Scientist: The target is arsenate reductase from Bacillales: MIFYTHPSCTSCRKTKEWLNRHGIPYEERHIFRDPPSPDELKEMFRLTTEGTDELLSKRSQVFKSLDIDIENLRFTELLDLLHREPRLLRRPIITYGDHLIVGYDREALEVLLALA

The starting minibinder is: RTRKEIIQILKRELRAAKNSAEAKAAFIARYKEMRDEGFDQDDVDDLLENGHFTLFELAAQGRYKEADVDKISEEIVDYVLQ

Predicted complex (target, then binder):
Amino acid sequence: MIFYTHPSCTSCRKTKEWLNRHGIPYEERHIFRDPPSPDELKEMFRLTTEGTDELLSKRSQVFKSLDIDIENLRFTELLDLLHREPRLLRRPIITYGDHLIVGYDREALEVLLALA
Amino acid sequence: RTRKEIIQILKRELRAAKNSAEAKAAFIARYKEMRDEGFDQDDVDDLLENGHFTLFELAAQGRYKEADVDKISEEIVDYVLQ
């Protein structure tokens, strides 16, 4: 299980405390210091159910300042952009096998616990 | 003040801060301003993230140890969530 996080994220703190309370082991990745690779991002997008917007932090100041038409990027260009600017990703992100959890999602975390 | 203006003020205050105590004071002051003006949790999270990234950049310049950046950020989240 990989937990993509950073220290100033309140949703990340809530998720981490939930995982710790339930004794669930994870590898912690600092999303800014050690951003997901293009290959890791490709796998995350494969696991989305609602499309690319599921992973994008569109409300953030960084996203607004870039003024990028995401819909017109080639997929490989999107992967490279997100690797170079991980602030465009929603946080936290959990990957575990075929499971993807984005943000603090108690319902999804409870499903994950049932698998452990 | 707008969310953007408050965030820019935080970045400026963090770049001017002489030590961790001044950096924490800047975070708390800008958080309280957002809280008191009725900004939502997403706005607060955006503020904290911009502050953390500013400290992260300053650490790359040798102004802070990376562990001190993480510690400051974690203490601010403790403050916000209490």
């Amino acid at each position: 299980m990989i937990f993509y996080t950073h220290p100033s994220c309140t949703s990340c703190r809530k998720t981490k405390e939930w995982l710790n309370r339930h004794g669930i082991p994870y590898e912690e990745r600092h999303i800014f210091r050690d951003p997901p690779s293009p290959d890791e991002l490709k796998e995350m997008f494969r696991l989305t159910t609602e499309g690319t917007d599921e992973l994008l932090s569109k409300r953030s100041q960084v996203f607004k300042s870039l003024d990028i038409d995401i819909e017109n990027l080639r997929f490989t260009e999107l992967l490279d952009l997100l690797h170079r600017e991980p602030r465009l990703l929603r946080r936290p992100i959990i990957t575990y096998g075929d499971h993807l959890i984005v943000g603090y999602d108690r319902e999804a975390l409870e499903v994950l616990l049932a698998l452990a | 003040r707008t969310r953007k203006e408050i965030i820019q003020i935080l970045k400026r205050e963090l770049r001017a801060a002489k030590n961790s105590a001044e950096a924490k004071a800047a975070f708390i002051a800008r958080y309280k301003e957002m809280r008191d003006e009725g900004f939502d949790q997403d706005d607060v999270d955006d503020l904290l993230e911009n502050g953390h990234f500013t400290l992260f950049e300053l650490a790359a310049q040798g102004r802070y140890k990376e562990a001190d950046v993480d510690k400051i950020s974690e203490e601010i989240v403790d403050y916000v969530l209490q």

All structures and binding effects here are computed, not measured.

What happens when the binder takes D43H, E49A and S73N?

Colleague: They give a predicted loss. Binder E49 lies against target H6 and F32 and forms a salt bridge with R91, while alanine hardly reaches them. H43 replaces a salt bridge to target R59 with a hydrogen bond, and N73 keeps serine's contacts with target P7 and S8. Losing charge pairs and packing is a plausible cause, but no mutation can be singled out.

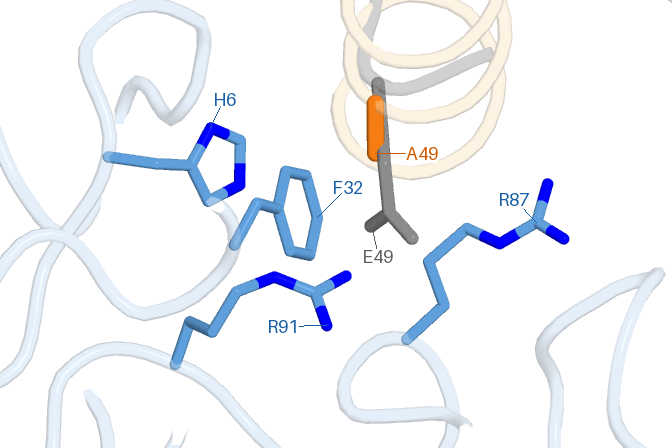
Binder E49A with target H6, F32, R87 and R91, showing the old side chain in gray, the new in orange and target residues in blue. Each close-up shows one of several predicted models, with close polar atoms joined by dashes; only those that persist from model to model count as bonds in the text.

Scientist: Back on the starting binder, what about L48Y?

Colleague: That is a large predicted loss. Binder L48, on helix 3, only grazes target S8 and T10. With tyrosine, the binder has no reliable placement on the target. The bigger ring may be hard to accommodate, though there are no new contacts to check that against.

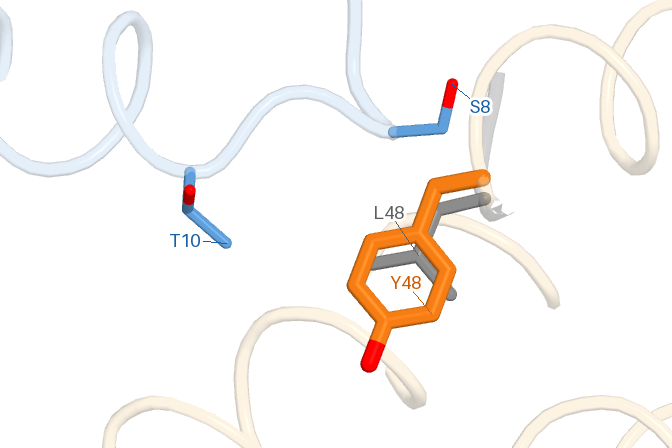
Binder L48Y with target S8 and T10.

Scientist: What does D70F do?

Colleague: It brings a predicted loss. Binder D70, on helix 4, rests against target P7 and forms a salt bridge with R33. Phenylalanine touches both but cannot pair with the arginine's charge, and the packing apparently does not compensate.

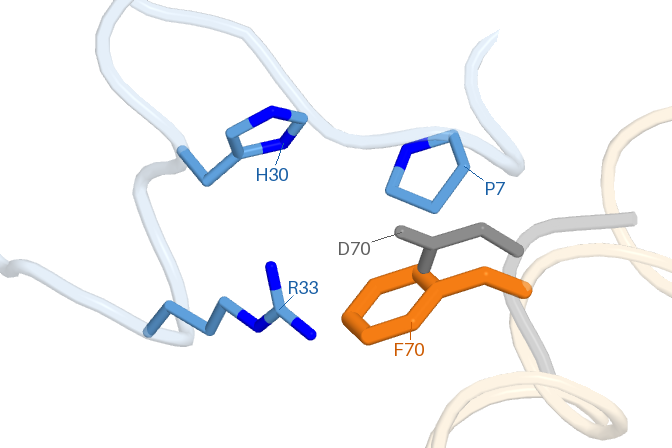
Binder D70F with target P7, H30 and R33.

Scientist: And D46E together with L48F?

Colleague: The predicted loss is large. Binder D46 hydrogen-bonds to the backbone of target Q61, and L48 sits near target S8 and T10. Both mutations enlarge a side chain on helix 3, which could disturb the fit, but the resulting complex is too uncertain to interpret. The start remains the incumbent.

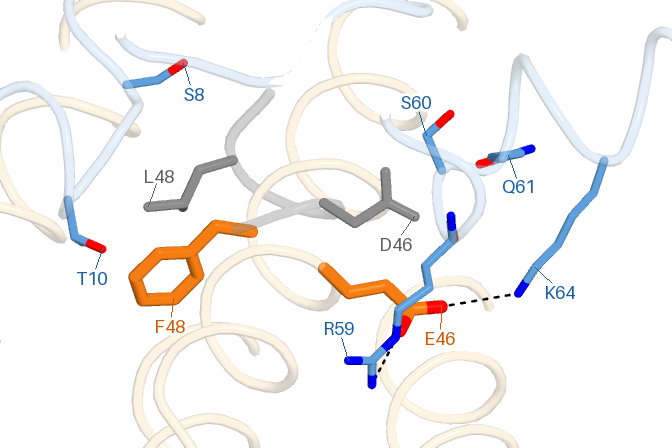
Binder D46E and L48F with target S8, T10, R59, S60, Q61 and K64.

Scientist: How do L48N and E49L fare?

Colleague: They produce a large predicted gain, and this design becomes the incumbent. Where leucine only brushes the target, binder N48 nestles against target S8 and hydrogen-bonds to its backbone. L49 gives up the salt bridge to target R91 and the contact with H6, and lies against F32 and R87. A small amide suits exposed loop backbone, and leucine suits an aromatic ring and an arginine's hydrocarbon stem. Either mutation or both could be responsible.

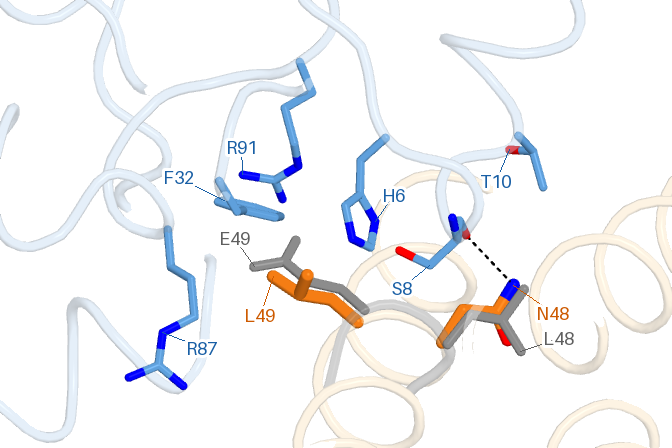
Binder L48N and E49L with target H6, S8, T10, F32, R87 and R91.

Scientist: Keeping those, what follows from D42Y, N48F and D78N?

Colleague: A predicted loss follows. Binder Y42 trades the salt bridge with target R59 for packing on R59 and S60, plus hydrogen bonds to S57 and the S60 backbone. F48 still touches target S8, so a ring can fit here, but the backbone bond is gone. N78 holds target R13 by a hydrogen bond instead of a salt bridge. The new contacts seem not to repay those surrendered.

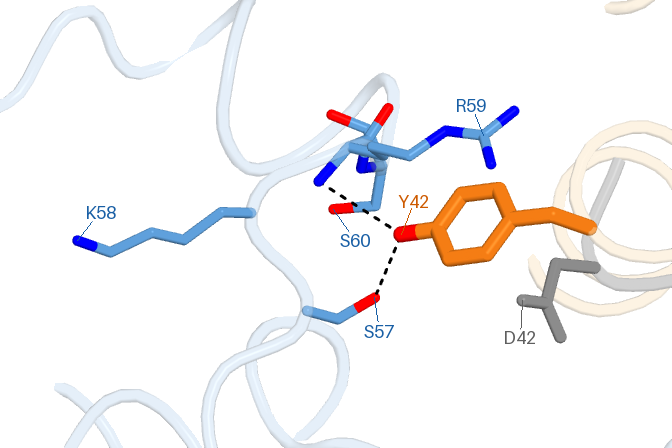
Binder D42Y with target S57, K58, R59 and S60.

Scientist: What about R3Q and K4N on the binder's first helix?

Colleague: The pair gives a large predicted loss. Binder R3 hydrogen-bonds to the backbone of target R59, despite sitting near the positive charges of R59 and K64. Q3 loses that bond and only skims target Q61, while N4 keeps lysine's contact with Q61. Elsewhere, binder Q41 lets go of target T10. These lost contacts may contribute, but their shares are unclear.

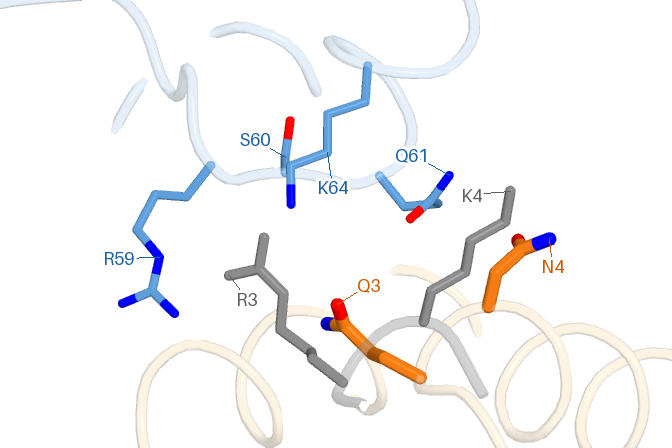
Binder R3Q and K4N with target R59, S60, Q61 and K64.

Scientist: What does D42E do alone?

Colleague: It yields a predicted gain and joins the incumbent. Binder E42 keeps aspartate's salt bridge with target R59 and also lies against that arginine. The extra methylene probably allows a closer fit while preserving the charge.

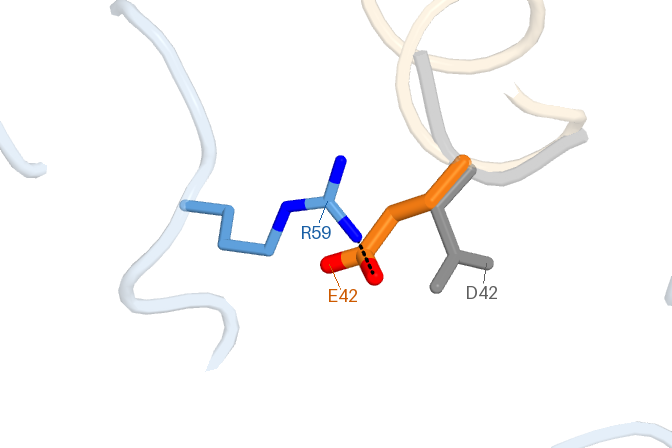
Binder D42E with target R59.

Scientist: How does the design with R3L, Q41A and Y64R compare?

Colleague: It shows a large predicted loss. In the incumbent, binder R3 bonds to the backbone of target R59, Q41 touches and hydrogen-bonds to target T10, and Y64 sits in a loop without a lasting target contact. Leucine and alanine side chains cannot make those bonds. No dependable binding arrangement emerges, so the cause stays unresolved.

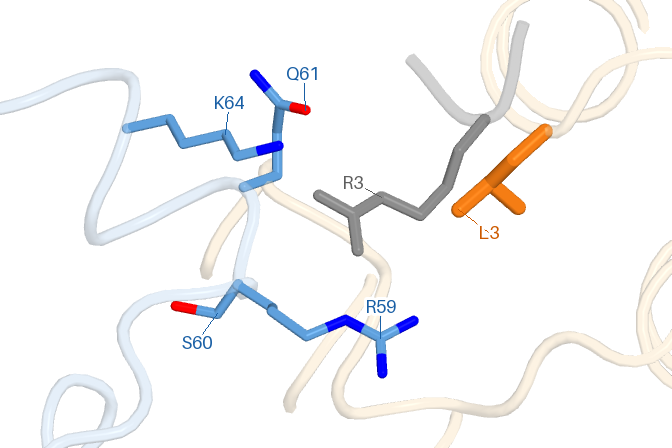
Binder R3L, overlaid on the incumbent's pose, with target R59, S60, Q61 and K64.

Scientist: And D70Y by itself?

Colleague: The result is a large predicted loss. Binder D70's contact with target P7 and salt bridge to R33 disappear, and tyrosine finds no stable partner. The binder shifts on the target, with its H52 losing target H6 and its E74 losing target P7 and R13. As with D70F, this suggests the charge pair matters in this sequence context.

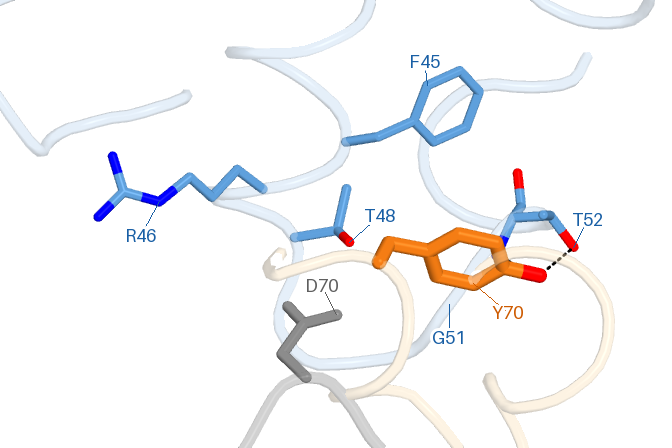
Binder D70Y, with the incumbent overlaid on this design's pose, and target F45, R46, T48, G51 and T52.

Scientist: What if D70Y comes with R3L and F56M?

Colleague: That combination is a predicted gain, and all three are carried forward. Binder Y70 now lies against target P7 and R33 and hydrogen-bonds to H30, while binder E66 picks up a salt bridge to target R33. L3 only grazes target Q61, giving up arginine's backbone bond but also removing a positive charge near target R59 and K64. Neither F56 nor M56 contacts the target consistently. Tyrosine's effect evidently depends on its company. Reduced repulsion and the E66 bridge may help, but the contacts do not explain why Y70 settles here only in this design.

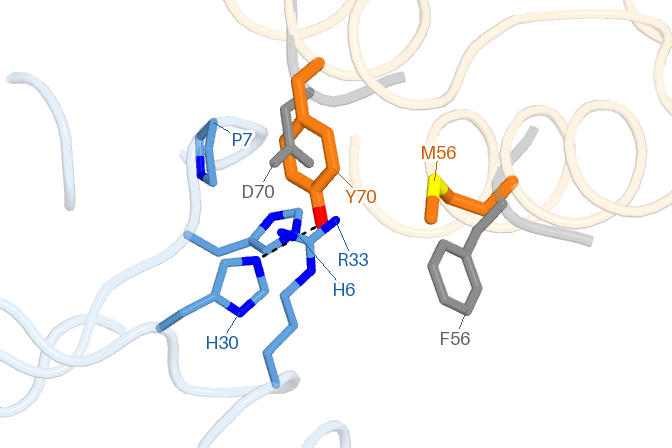
Binder D70Y and F56M with target H6, P7, H30 and R33.

Scientist: From that incumbent, what does E74D change?

Colleague: Predicted binding is essentially unchanged. Binder position 74 hydrogen-bonds to target R13 through backbone with either side chain. Aspartate adds a salt bridge to R13 without evident benefit, perhaps because binder D78 already pairs with that arginine. E74 stays.

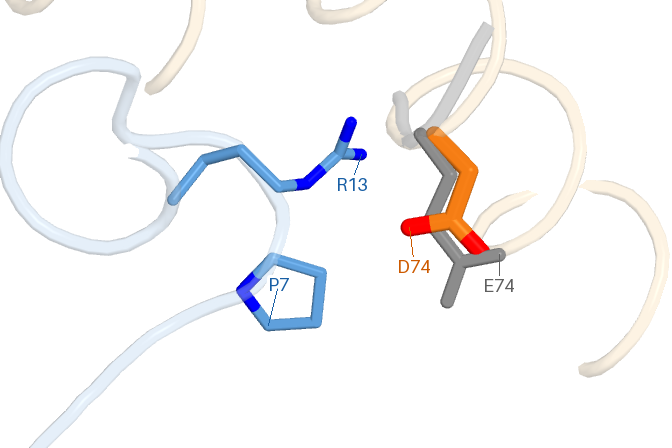
Binder E74D with target P7 and R13.

Scientist: What about D45Y with L81R?

Colleague: Together they cause a large predicted loss. Binder D45 fits against target C9 and T10, hydrogen-bonding to the threonine's backbone and side chain, and L81 rests on target T10, R13 and K14. The mutated binder cannot be placed with confidence. Tyrosine may disrupt the close polar fit, and arginine would bring positive charge to an already positive patch.

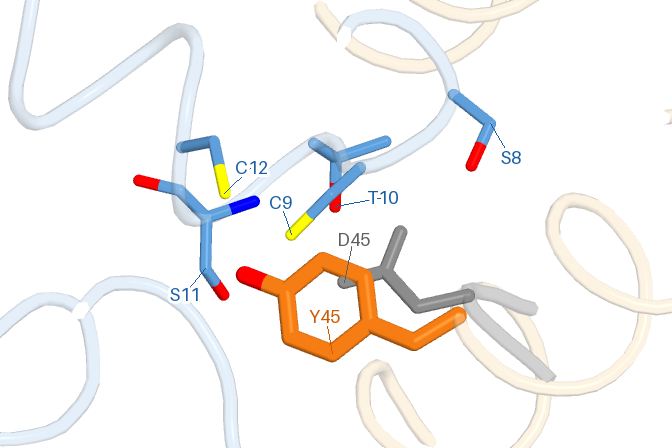
Binder D45Y, overlaid on the incumbent's pose, with target S8, C9, T10, S11 and C12.

Scientist: How do Q41R, N48H and F53I turn out?

Colleague: They amount to a large predicted loss. Binder R41 retains a hydrogen bond to target T10 but loses glutamine's packing and approaches the like charge of target K14. H48 touches target S8 without asparagine's backbone bond. I53 keeps target R87 but loses phenylalanine's contact with target F32. Each is a plausible cost, and this design cannot separate them.

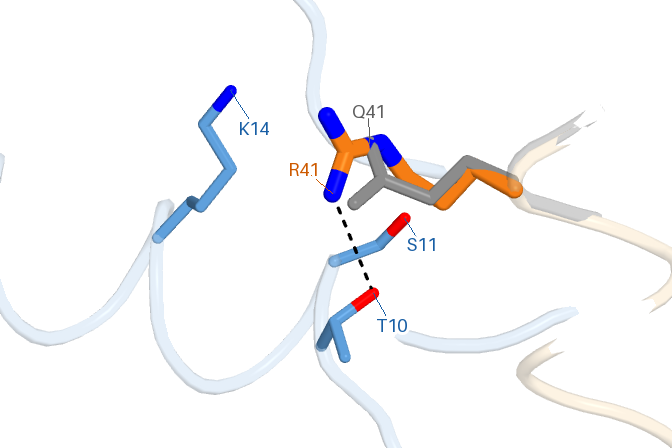
Binder Q41R with target T10, S11 and K14.

Scientist: And D45Y on its own?

Colleague: That alone gives a large predicted loss. Binder Y45 makes no persistent target contact, so aspartate's hydrogen bonds to target T10 and its packing against C9 and T10 go unreplaced. Binder Q41 also stops packing against T10. A short carboxylate appears well suited to the start of this target helix, where backbone amides typically lack partners.

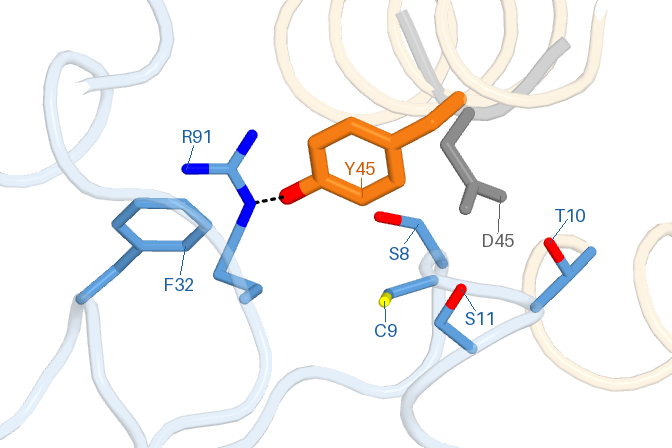
Binder D45Y with target S8, C9, T10, S11, F32 and R91.

Scientist: What happens with L49Q and F53E?

Colleague: There is a predicted loss. Binder Q49 keeps leucine's contacts with target F32 and R87 and adds a hydrogen bond to R91. E53 gains a salt bridge to target R87 but loses F32, and binder H52 loses its bond to target H6. This patch seems to prefer nonpolar cover, possibly because polar groups must shed water to bind there.

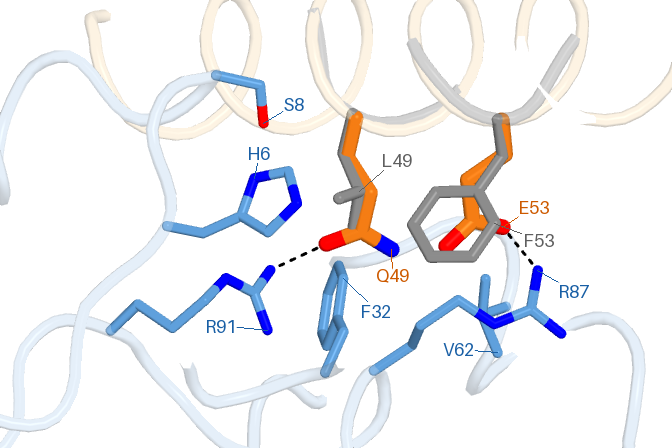
Binder L49Q and F53E with target H6, S8, F32, V62, R87 and R91.

Scientist: Which design is best overall?

Colleague: The one carrying R3L, D42E, L48N, E49L, F56M and D70Y, a large predicted gain over the start with a confidently modelled interface. Its sequence is: RTLKEIIQILKRELRAAKNSAEAKAAFIARYKEMRDEGFDQEDVDDLNLNGHFTLMELAAQGRYKEADVYKISEEIVDYVLQ

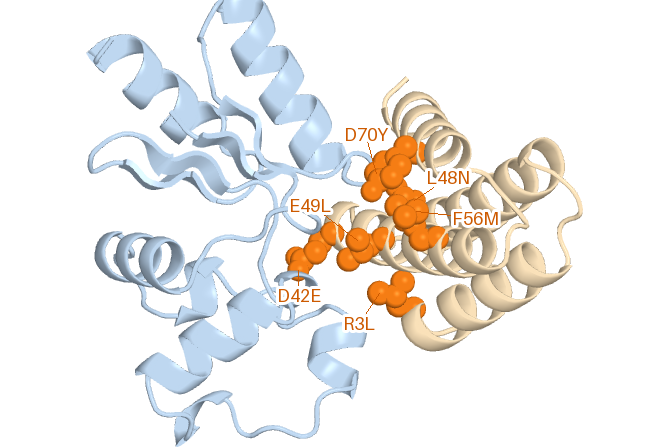
The whole complex, with the target in pale blue, the binder in pale orange and side chains that differ from the start as orange spheres.

Scientist: So what does this target want from a binder?

Colleague: The predictions favor acids facing its arginines: binder D40, E42 and D43 at target R59, binder E66 at target R33, and binder D78 at target R13. Along target S8 to T10, they favor compact hydrogen-bonding side chains, most clearly binder D45 and probably N48 and Q41. Against target F32 and R87, they favor nonpolar binder residues such as L49 and F53, though that evidence comes from combined mutations.

They disfavor tyrosine at binder position 45 and designs with rings at 48, added positive charge near target R13 and K14, or salt bridges removed without compensation. At binder position 70, aspartate beats a lone aromatic replacement, and tyrosine is favored only alongside L3 and M56.